# Changes to a minibinder against a DUF3617 domain-containing protein

The binder covers a broad sheet on a DUF3617 domain-containing protein from Pseudomonadota. This surface is rich in methionine, valine and threonine, and is bordered by loops and short helices. The 70-residue minibinder lays two helices against it and also carries a short N-terminal strand. The structures are modeled, so every effect on binding is a prediction rather than a measurement.

Target sequence: MKPRAMLILPIALPLATLAAAPPGPLILPGKWENRVEIIDVKMPGGPPGVAAAMRGRPTTVTSCITPQQAAMGPQAALNADKACRFLRYSAQGGRIASELVCTRPSGTMRMTSQGSYTPTSYAVTGTGVMTGKMRMTMTTKTTGRRIGGC

Starting binder: EETIDRQSKSGDEVGDIRAKAVLKRVKKALEKYDKENGDTEELRKRSKKLEELILEGLKEFLRAILLDVQ

Computed backbone of the complex, before any changes:
């Protein structure tokens, strides 16, 4: 019997009762223009001029966000990178707030972020502190806009 | 098109591309620092170790920014 209906029906009902689904995608899939500006950098004991060189004109990068990537959301993608985890994460009502910790052999980085989004745009400000072999504090402003289909 | 080629690893690839532009400016600043502070073997070793730590930290910050929004 090619009864694909049997294979589908017995399990689908329990999964449907998990309809308390994870948060949906923050933004639409598609071609995105992402713009990163490093607003402030502090490196106690670092060479003069390097922090200023990190600041500068915003860097713009185009990316493609697939439907699968949009559906996974940032927290699910982070769980695939075992060095990082969210201490807190909130993305609802067009607002994003998060606190992230990443632990690497070179040190620990903690970043606090807040911002806003619509299905086709986002704007996030972040402040991160790295400690360990290097001490560095960085403040960034990142914006994105969907510019088309991939 | 070219953007689609990075879809399976887009977060890491976008972070690396953003870091490349900033890293170029940082490397120039470090080269200037080395010239201004002498050119001995001890200074070159110290400056190279510092460059590695700065670049590693910069990459970590830029990758972390992308994790909030994909």
């Amino acid at each position: 019997m090619k009864p694909r209906a049997m294979l589908i029906l017995p399990i689908a009902l329990p999964l449907a009762t998990l309809a308390a689904a994870p948060p949906g995608p923050l933004i639409l899939p598609g071609k995105w223009e992402n713009r990163v500006e490093i607003i402030d950098v502090k490196m106690p004991g670092g060479p003069p001029g390097v922090a200023a060189a990190m600041r500068g004109r915003p860097t713009t990068v185009t990316s493609c966000i697939t439907p699968q990537q949009a559906a996974m959301g940032p927290q699910a993608a982070l769980n695939a990178d075992k060095a990082c985890r969210f201490l807190r994460y909130s993305a609802q009502g067009g607002r994003i707030a998060s606190e992230l910790v990443c632990t690497r052999p070179s040190g620990t980085m903690r970043m606090t972020s807040q911002g806003s989004y619509t299905p086709t745009s986002y704007a996030v400000t972040g402040t991160g502190v790295m400690t360990g072999k290097m001490r560095m504090t960085m403040t960034t402003k990142t914006t994105g806009r969907r510019i088309g289909g991939c | 098109e070219e953007t689609i080629d990075r879809q399976s690893k887009s977060g890491d690839e976008v972070g690396d591309i953003r870091a490349k532009a900033v890293l170029k400016r940082v490397k120039k600043a470090l080269e200037k620092y080395d010239k201004e502070n002498g050119d001995t073997e001890e200074l070159r070793k110290r400056s190279k170790k510092l460059e590695e730590l700065i670049l590693e930290g910069l990459k970590e910050f830029l990758r972390a920014i992308l994790l909030d929004v994909q």

## Ala21Asn/Gln70Leu

Ala21Asn/Gln70Leu ranks about the same as the start. In the binder's first helix, Ala21 only grazes target Thr59, and asparagine finds no steady partner. At the C-terminus, leucine trades glutamine's glancing contacts for packing against target Ala76.

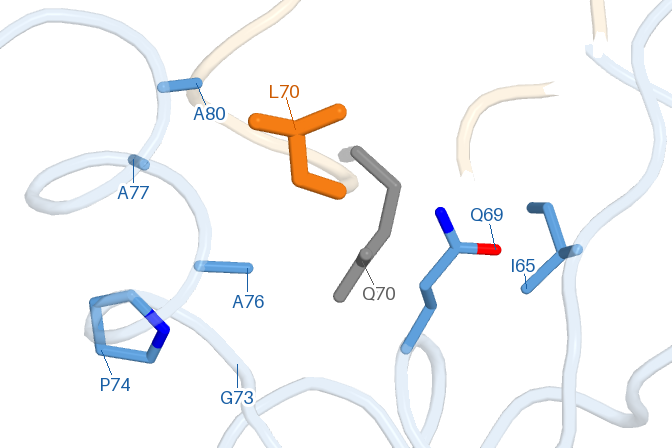
Gln70Leu, with the old side chain gray, the new one orange and target residues, including Pro74, Ala76 and Ala77, blue. Here and below, any dashes link polar atoms that lie close in one sampled model; the text counts only contacts that most of the models share.

## Leu53Ile/Val69Trp

The ranking holds steady with Leu53Ile/Val69Trp, both in the second helix. Isoleucine keeps leucine's contacts with target Lys133 and Met134. Tryptophan reaches beyond target Tyr122 to Ile96 and Val124, while the binder's first helix loses some packing.

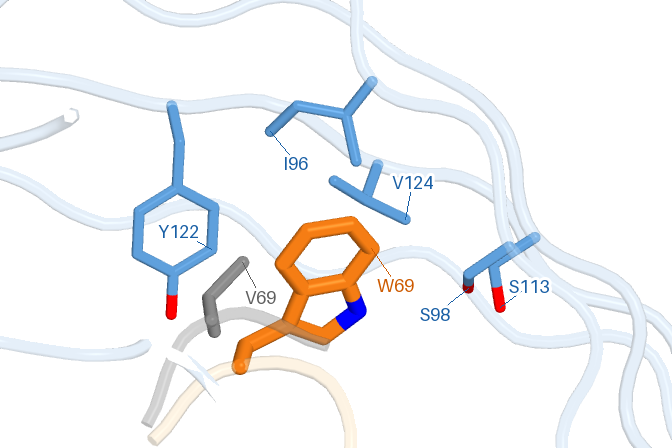
Val69Trp beside target Ile96, Tyr122 and Val124.

## Ile4Val/Glu56Asp

Ile4Val/Glu56Asp ranks level with the start. Neither side chain at binder position 4 makes steady contact here. The shorter aspartate loses the hydrogen bond to target Ser106, which suggests that this bond contributes little.

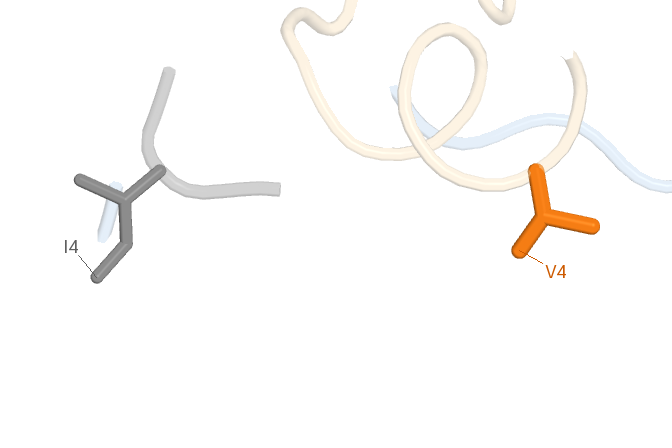
Ile4Val, with the old binder laid onto the new pose and no target residue close enough to draw.

## Leu50Met

Leu50Met makes no real difference to the ranking. Methionine rests on Pro47 in a target loop, as leucine does, so either hydrophobic side chain seems adequate.

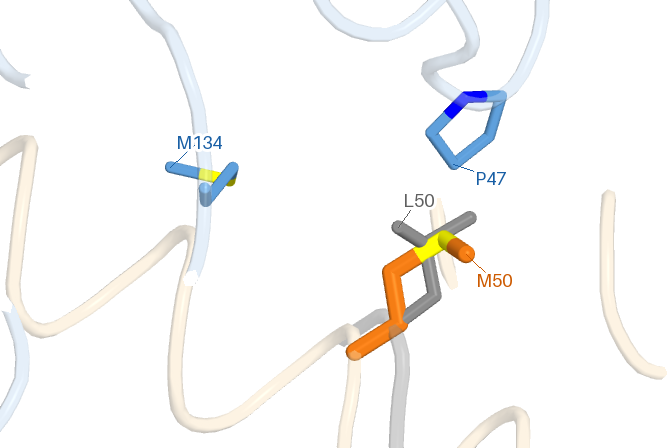
Leu50Met beside target Pro47 and Met134.

## Val69Ile

Val69Ile ranks about the same, leaving the start as the best design so far. Both residues lie against target Tyr122, and the extra carbon picks up no new partner.

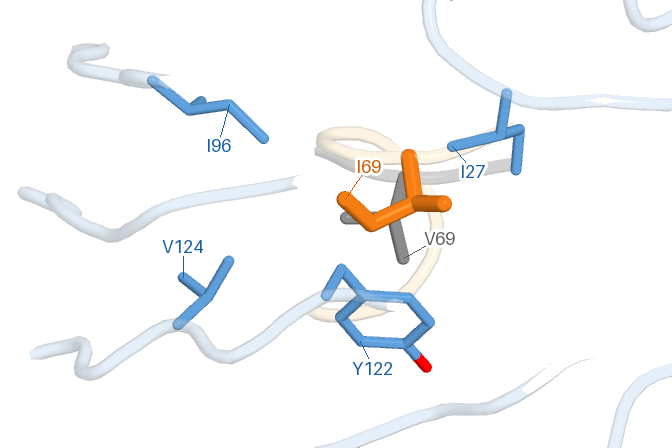
Val69Ile near target Ile96, Tyr122 and Val124.

## Asp68Leu

Asp68Leu ranks far better and becomes the best design so far. Near the end of the second helix, aspartate hydrogen-bonds to target Ser98 and Ser113. Leucine instead packs against target Phe86 and Tyr89, and its backbone hydrogen-bonds to that tyrosine. Two serines probably repay little of the cost of burying a charge, whereas leucine suits the aromatic rings. Farther away, binder Leu50 gains contacts with target Met43 and Met134. The change is carried forward.

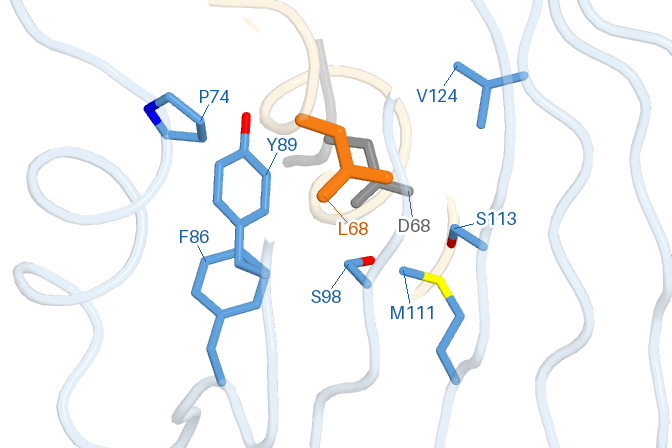
Asp68Leu among target Phe86, Tyr89, Ser98 and Ser113.

## Glu2Asp/Leu67Tyr

Glu2Asp/Leu67Tyr ranks alongside the best design so far. Binder Leu67 only brushes target Pro74 and Ala77, while tyrosine packs against target Leu78 and hydrogen-bonds to Asp81. In the binder's strand, position 2 loses its backbone bonds to target Pro58 and Thr60. The effects may cancel, or both may be small.

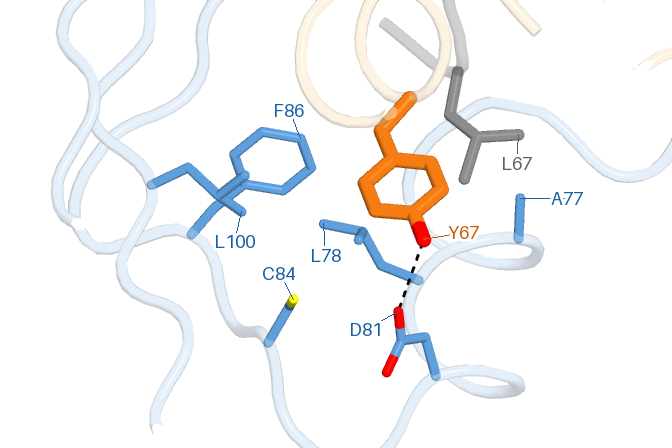
Leu67Tyr near target Ala77, Leu78 and Asp81.

## Ser8Leu/Val26Trp

With Ser8Leu/Val26Trp, the design ranks far worse. The model cannot place this mutant reliably, so only the old contacts can be read. Binder Ser8 pairs its backbone with target Cys64, and binder Val26 sits against target Val50 and Met54. Tryptophan may be too bulky there, but either change could be responsible.

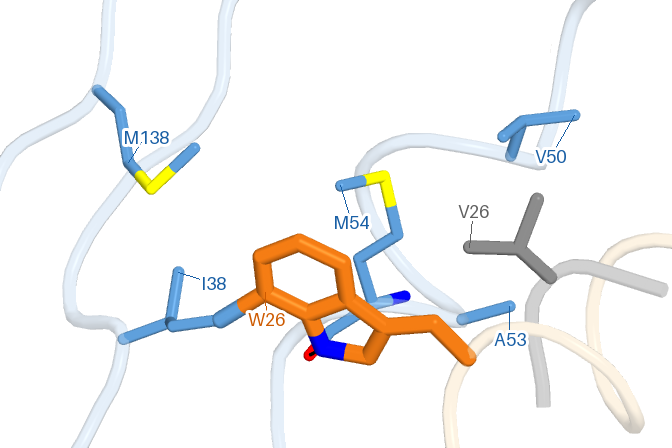
Val26Trp with target Val50, Ala53 and Met54.

## Glu1Trp

Glu1Trp leaves the ranking essentially unchanged. The glutamate forms a salt bridge with target Arg35 and a hydrogen bond with target Thr60. Tryptophan loses both and finds no lasting replacement.

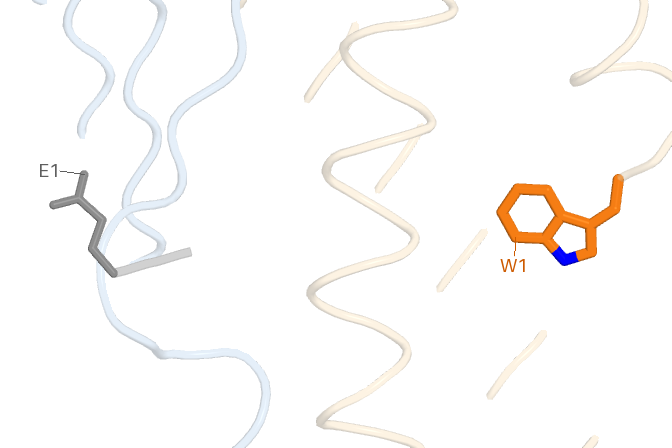
Glu1Trp, with the old binder superposed on the new pose and no target residue near enough to show.

## Glu1Thr

Glu1Thr also ranks about the same. Threonine gives up the same two interactions, which are probably worth little at a chain end where water can compete for them.

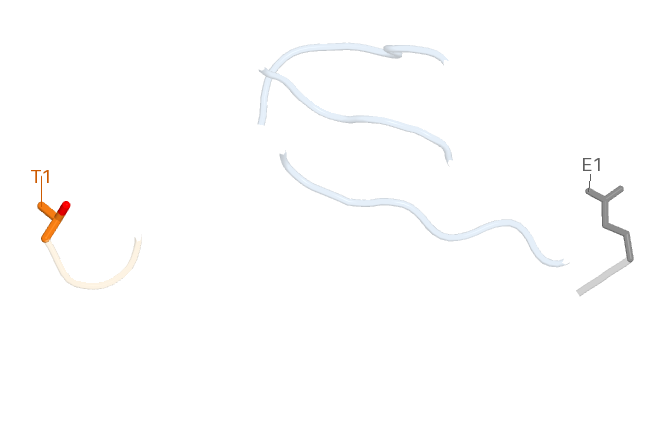
Glu1Thr, with the old binder laid onto the new pose and no target residue within drawing range.

## Glu2Thr/Ala29Leu

The Glu2Thr/Ala29Leu mutant ranks worse. Threonine touches target Arg57 but lacks the backbone bonds to target Pro58 and Thr60. Leucine packs against target Gly49 and Val50, which alanine hardly reaches, yet binder Arg25, Val26 and Tyr33 each lose packing. The larger side chain may prop the first helix away, although the two changes cannot be separated.

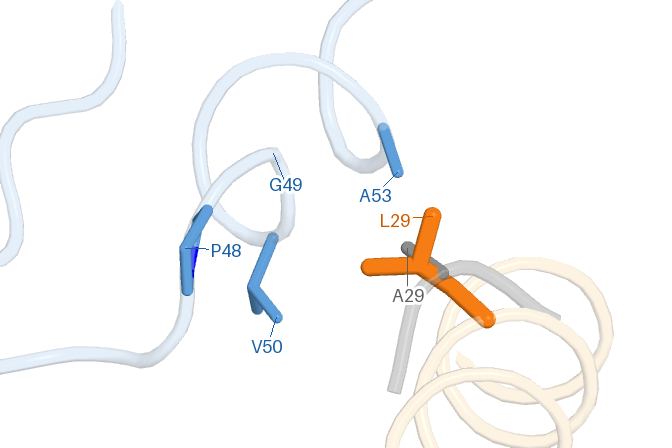
Ala29Leu beside target Gly49, Val50 and Ala53.

## Phe61Val

Phe61Val ranks on a par with the best design so far. The ring spreads across the target's sheet, meeting Met109, Met111, Met130 and Met138 as well as Thr127, Gly128 and Thr140. Valine keeps only the methionine contacts. Those flexible side chains may adjust around a smaller hydrophobic residue.

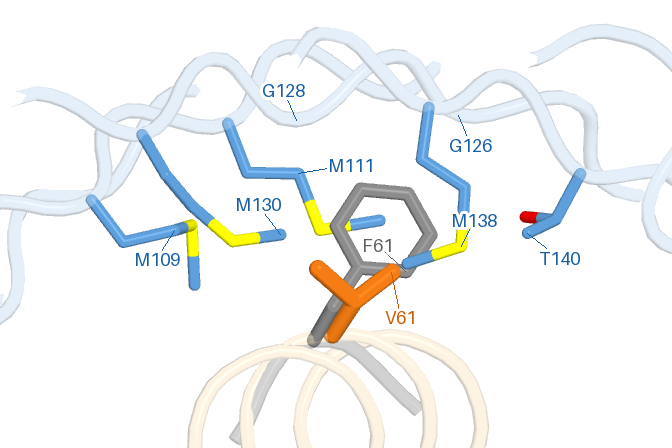
Phe61Val among target Met109, Met111, Met130 and Met138.

## Ile4Gln/Glu60Val

Ile4Gln/Glu60Val ranks far worse. In the best design so far, binder Ile4 lies against target Thr59 and pairs its backbone with target Thr60; glutamine does neither. Valine at binder position 60 touches target Cys102, Arg104 and Met109, but cannot make glutamate's salt bridge to Arg104. Losing the strand pairing, the salt bridge or both could explain the drop.

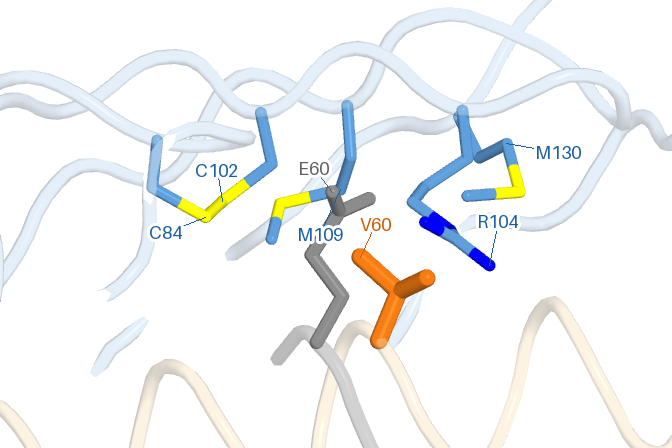
Glu60Val near target Cys102, Arg104 and Met109.

## Phe61Lys/Leu68Arg

A far worse ranking follows from Phe61Lys/Leu68Arg, and the model finds no dependable placement. Charges replace the binder's phenylalanine on the methionine patch and its leucine against target Phe86 and Tyr89. Burying either charge is likely to be costly, though their separate effects are unknown.

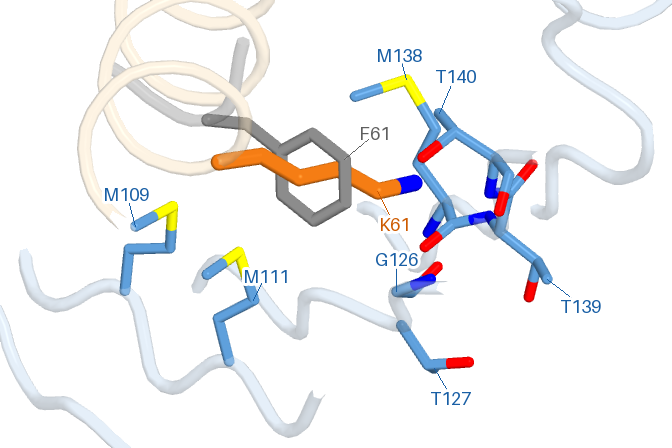
Phe61Lys, laid onto the earlier design's pose, with target Met109, Met111 and Met138.

## Val22Phe

Val22Phe ranks worse. From the first helix, valine contacts both Ile38 and Met54 of the target, while phenylalanine keeps only Ile38. The ring probably fits this space poorly, even though binder Ala29 gains a contact with target Val50.

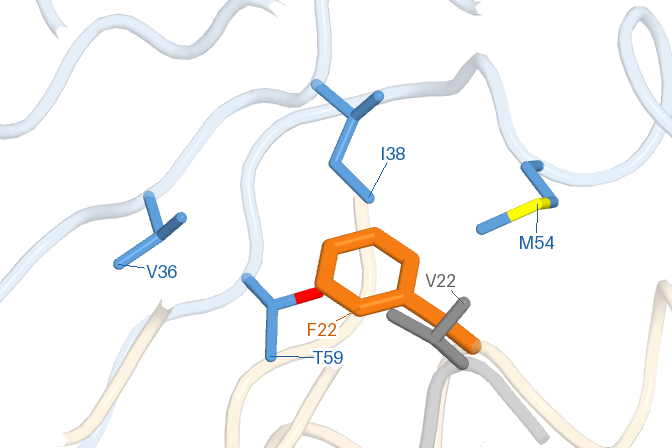
Val22Phe beside target Val36, Ile38 and Met54.

## Ile54Val/Ile65Glu

The ranking scarcely moves with Ile54Val/Ile65Glu. Valine keeps target Met54 but loses Met43 and Met134. Glutamate retains isoleucine's packing against target Met111 and Thr142, and adds hydrogen bonds to target Thr140 and the Gly126 backbone. These polar partners may help accommodate its charge.

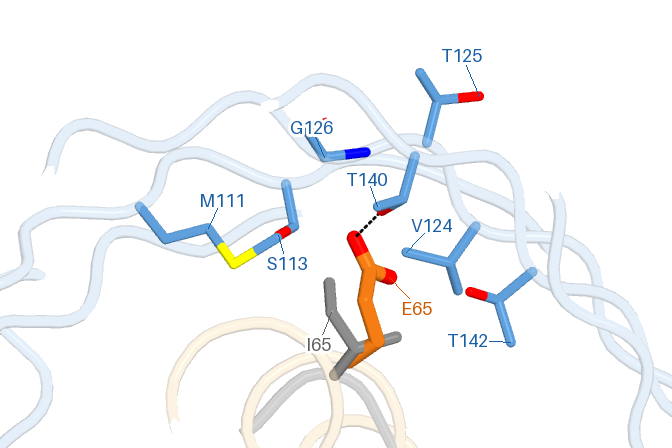
Ile65Glu among target Met111, Gly126, Thr140 and Thr142.

## Ser8Ala/Leu67Asn

Ser8Ala/Leu67Asn ranks better, and both changes join Asp68Leu in the best design so far. Alanine keeps serine's backbone bond to target Cys64, adds one to target Thr62 and packs against Ser63 between them. Asparagine settles against target Ala77, which leucine only skims, while binder Leu68 loses its backbone bond to target Tyr89. Closer pairing along the target's strand is a plausible cause, but neither change is tested alone.

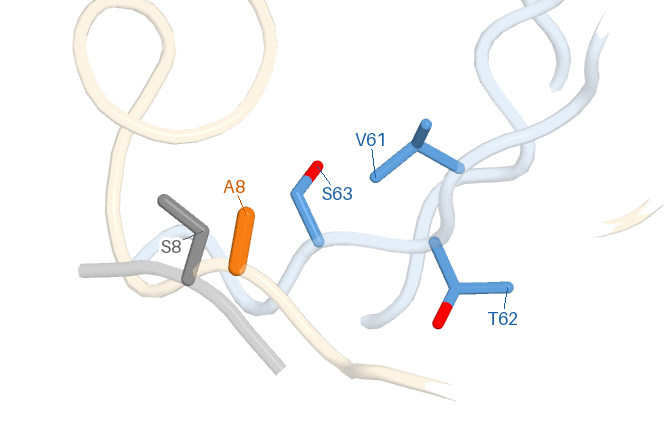
Ser8Ala alongside target Val61, Thr62 and Ser63.

## Arg18Val

Arg18Val ranks better and is kept. This first-helix position still packs against target Val36 and Thr59, although arginine's hydrogen bond to Thr59 disappears. The contacts alone do not explain the gain. Perhaps valine covers the same patch without the cost of confining a long, charged side chain.

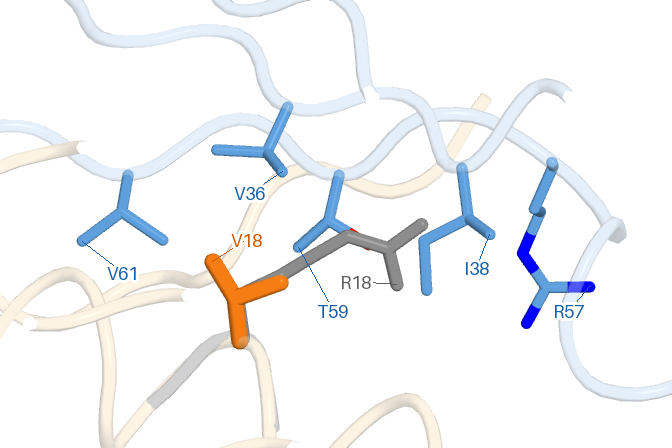
Arg18Val near target Val36, Thr59 and Val61.

## Ser8Ala/Arg18Val/Leu67Asn/Asp68Leu

The best design overall carries these four changes and ranks far better than the start, with a confidently predicted interface.

Final binder: EETIDRQAKSGDEVGDIVAKAVLKRVKKALEKYDKENGDTEELRKRSKKLEELILEGLKEFLRAILNLVQ

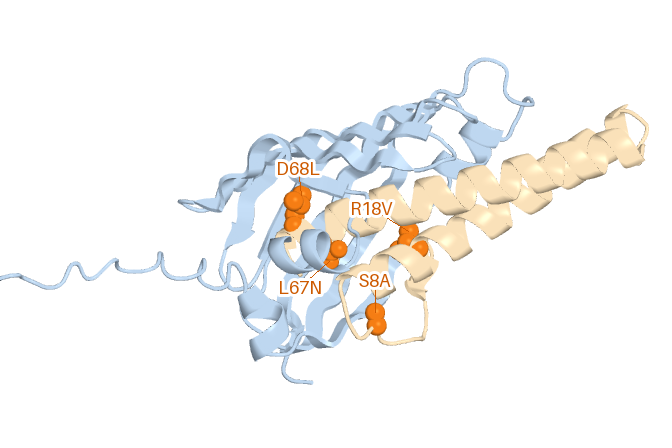
The final complex, with the target pale blue, the binder pale orange and the Ser8Ala/Arg18Val/Leu67Asn/Asp68Leu side chains as orange spheres.

## What this target wants from a binder

The predictions favor a largely hydrophobic face on the binder's second helix. The clearest preference is leucine over aspartate at position 68, against target Phe86 and Tyr89. Binder positions 50, 53, 54, 58 and 61 cover target methionines, with some freedom in size: either phenylalanine or valine serves at 61. Polar residues fit in places, with binder Glu60 facing target Arg104, asparagine at 67 and glutamate tolerated at 65.

On the first helix, the predictions favor compact side chains: valine at 18, 22 and 26, facing target Val36, Ile38, Val50 and Met54, and alanine at 29. They also favor backbone pairing along target Pro58 to Cys64, supplied by binder Glu2, Ile4 and Ala8. Binder positions 1, 69 and 70 tolerate the alternatives tried.

The changes to avoid are a large ring at binder position 22 and a return to aspartate at 68. Paired changes also caution, less specifically, against bulk at 8, 26 or 29, positive charge at 61 or 68, and giving up the Ile4 pairing together with the Glu60 salt bridge.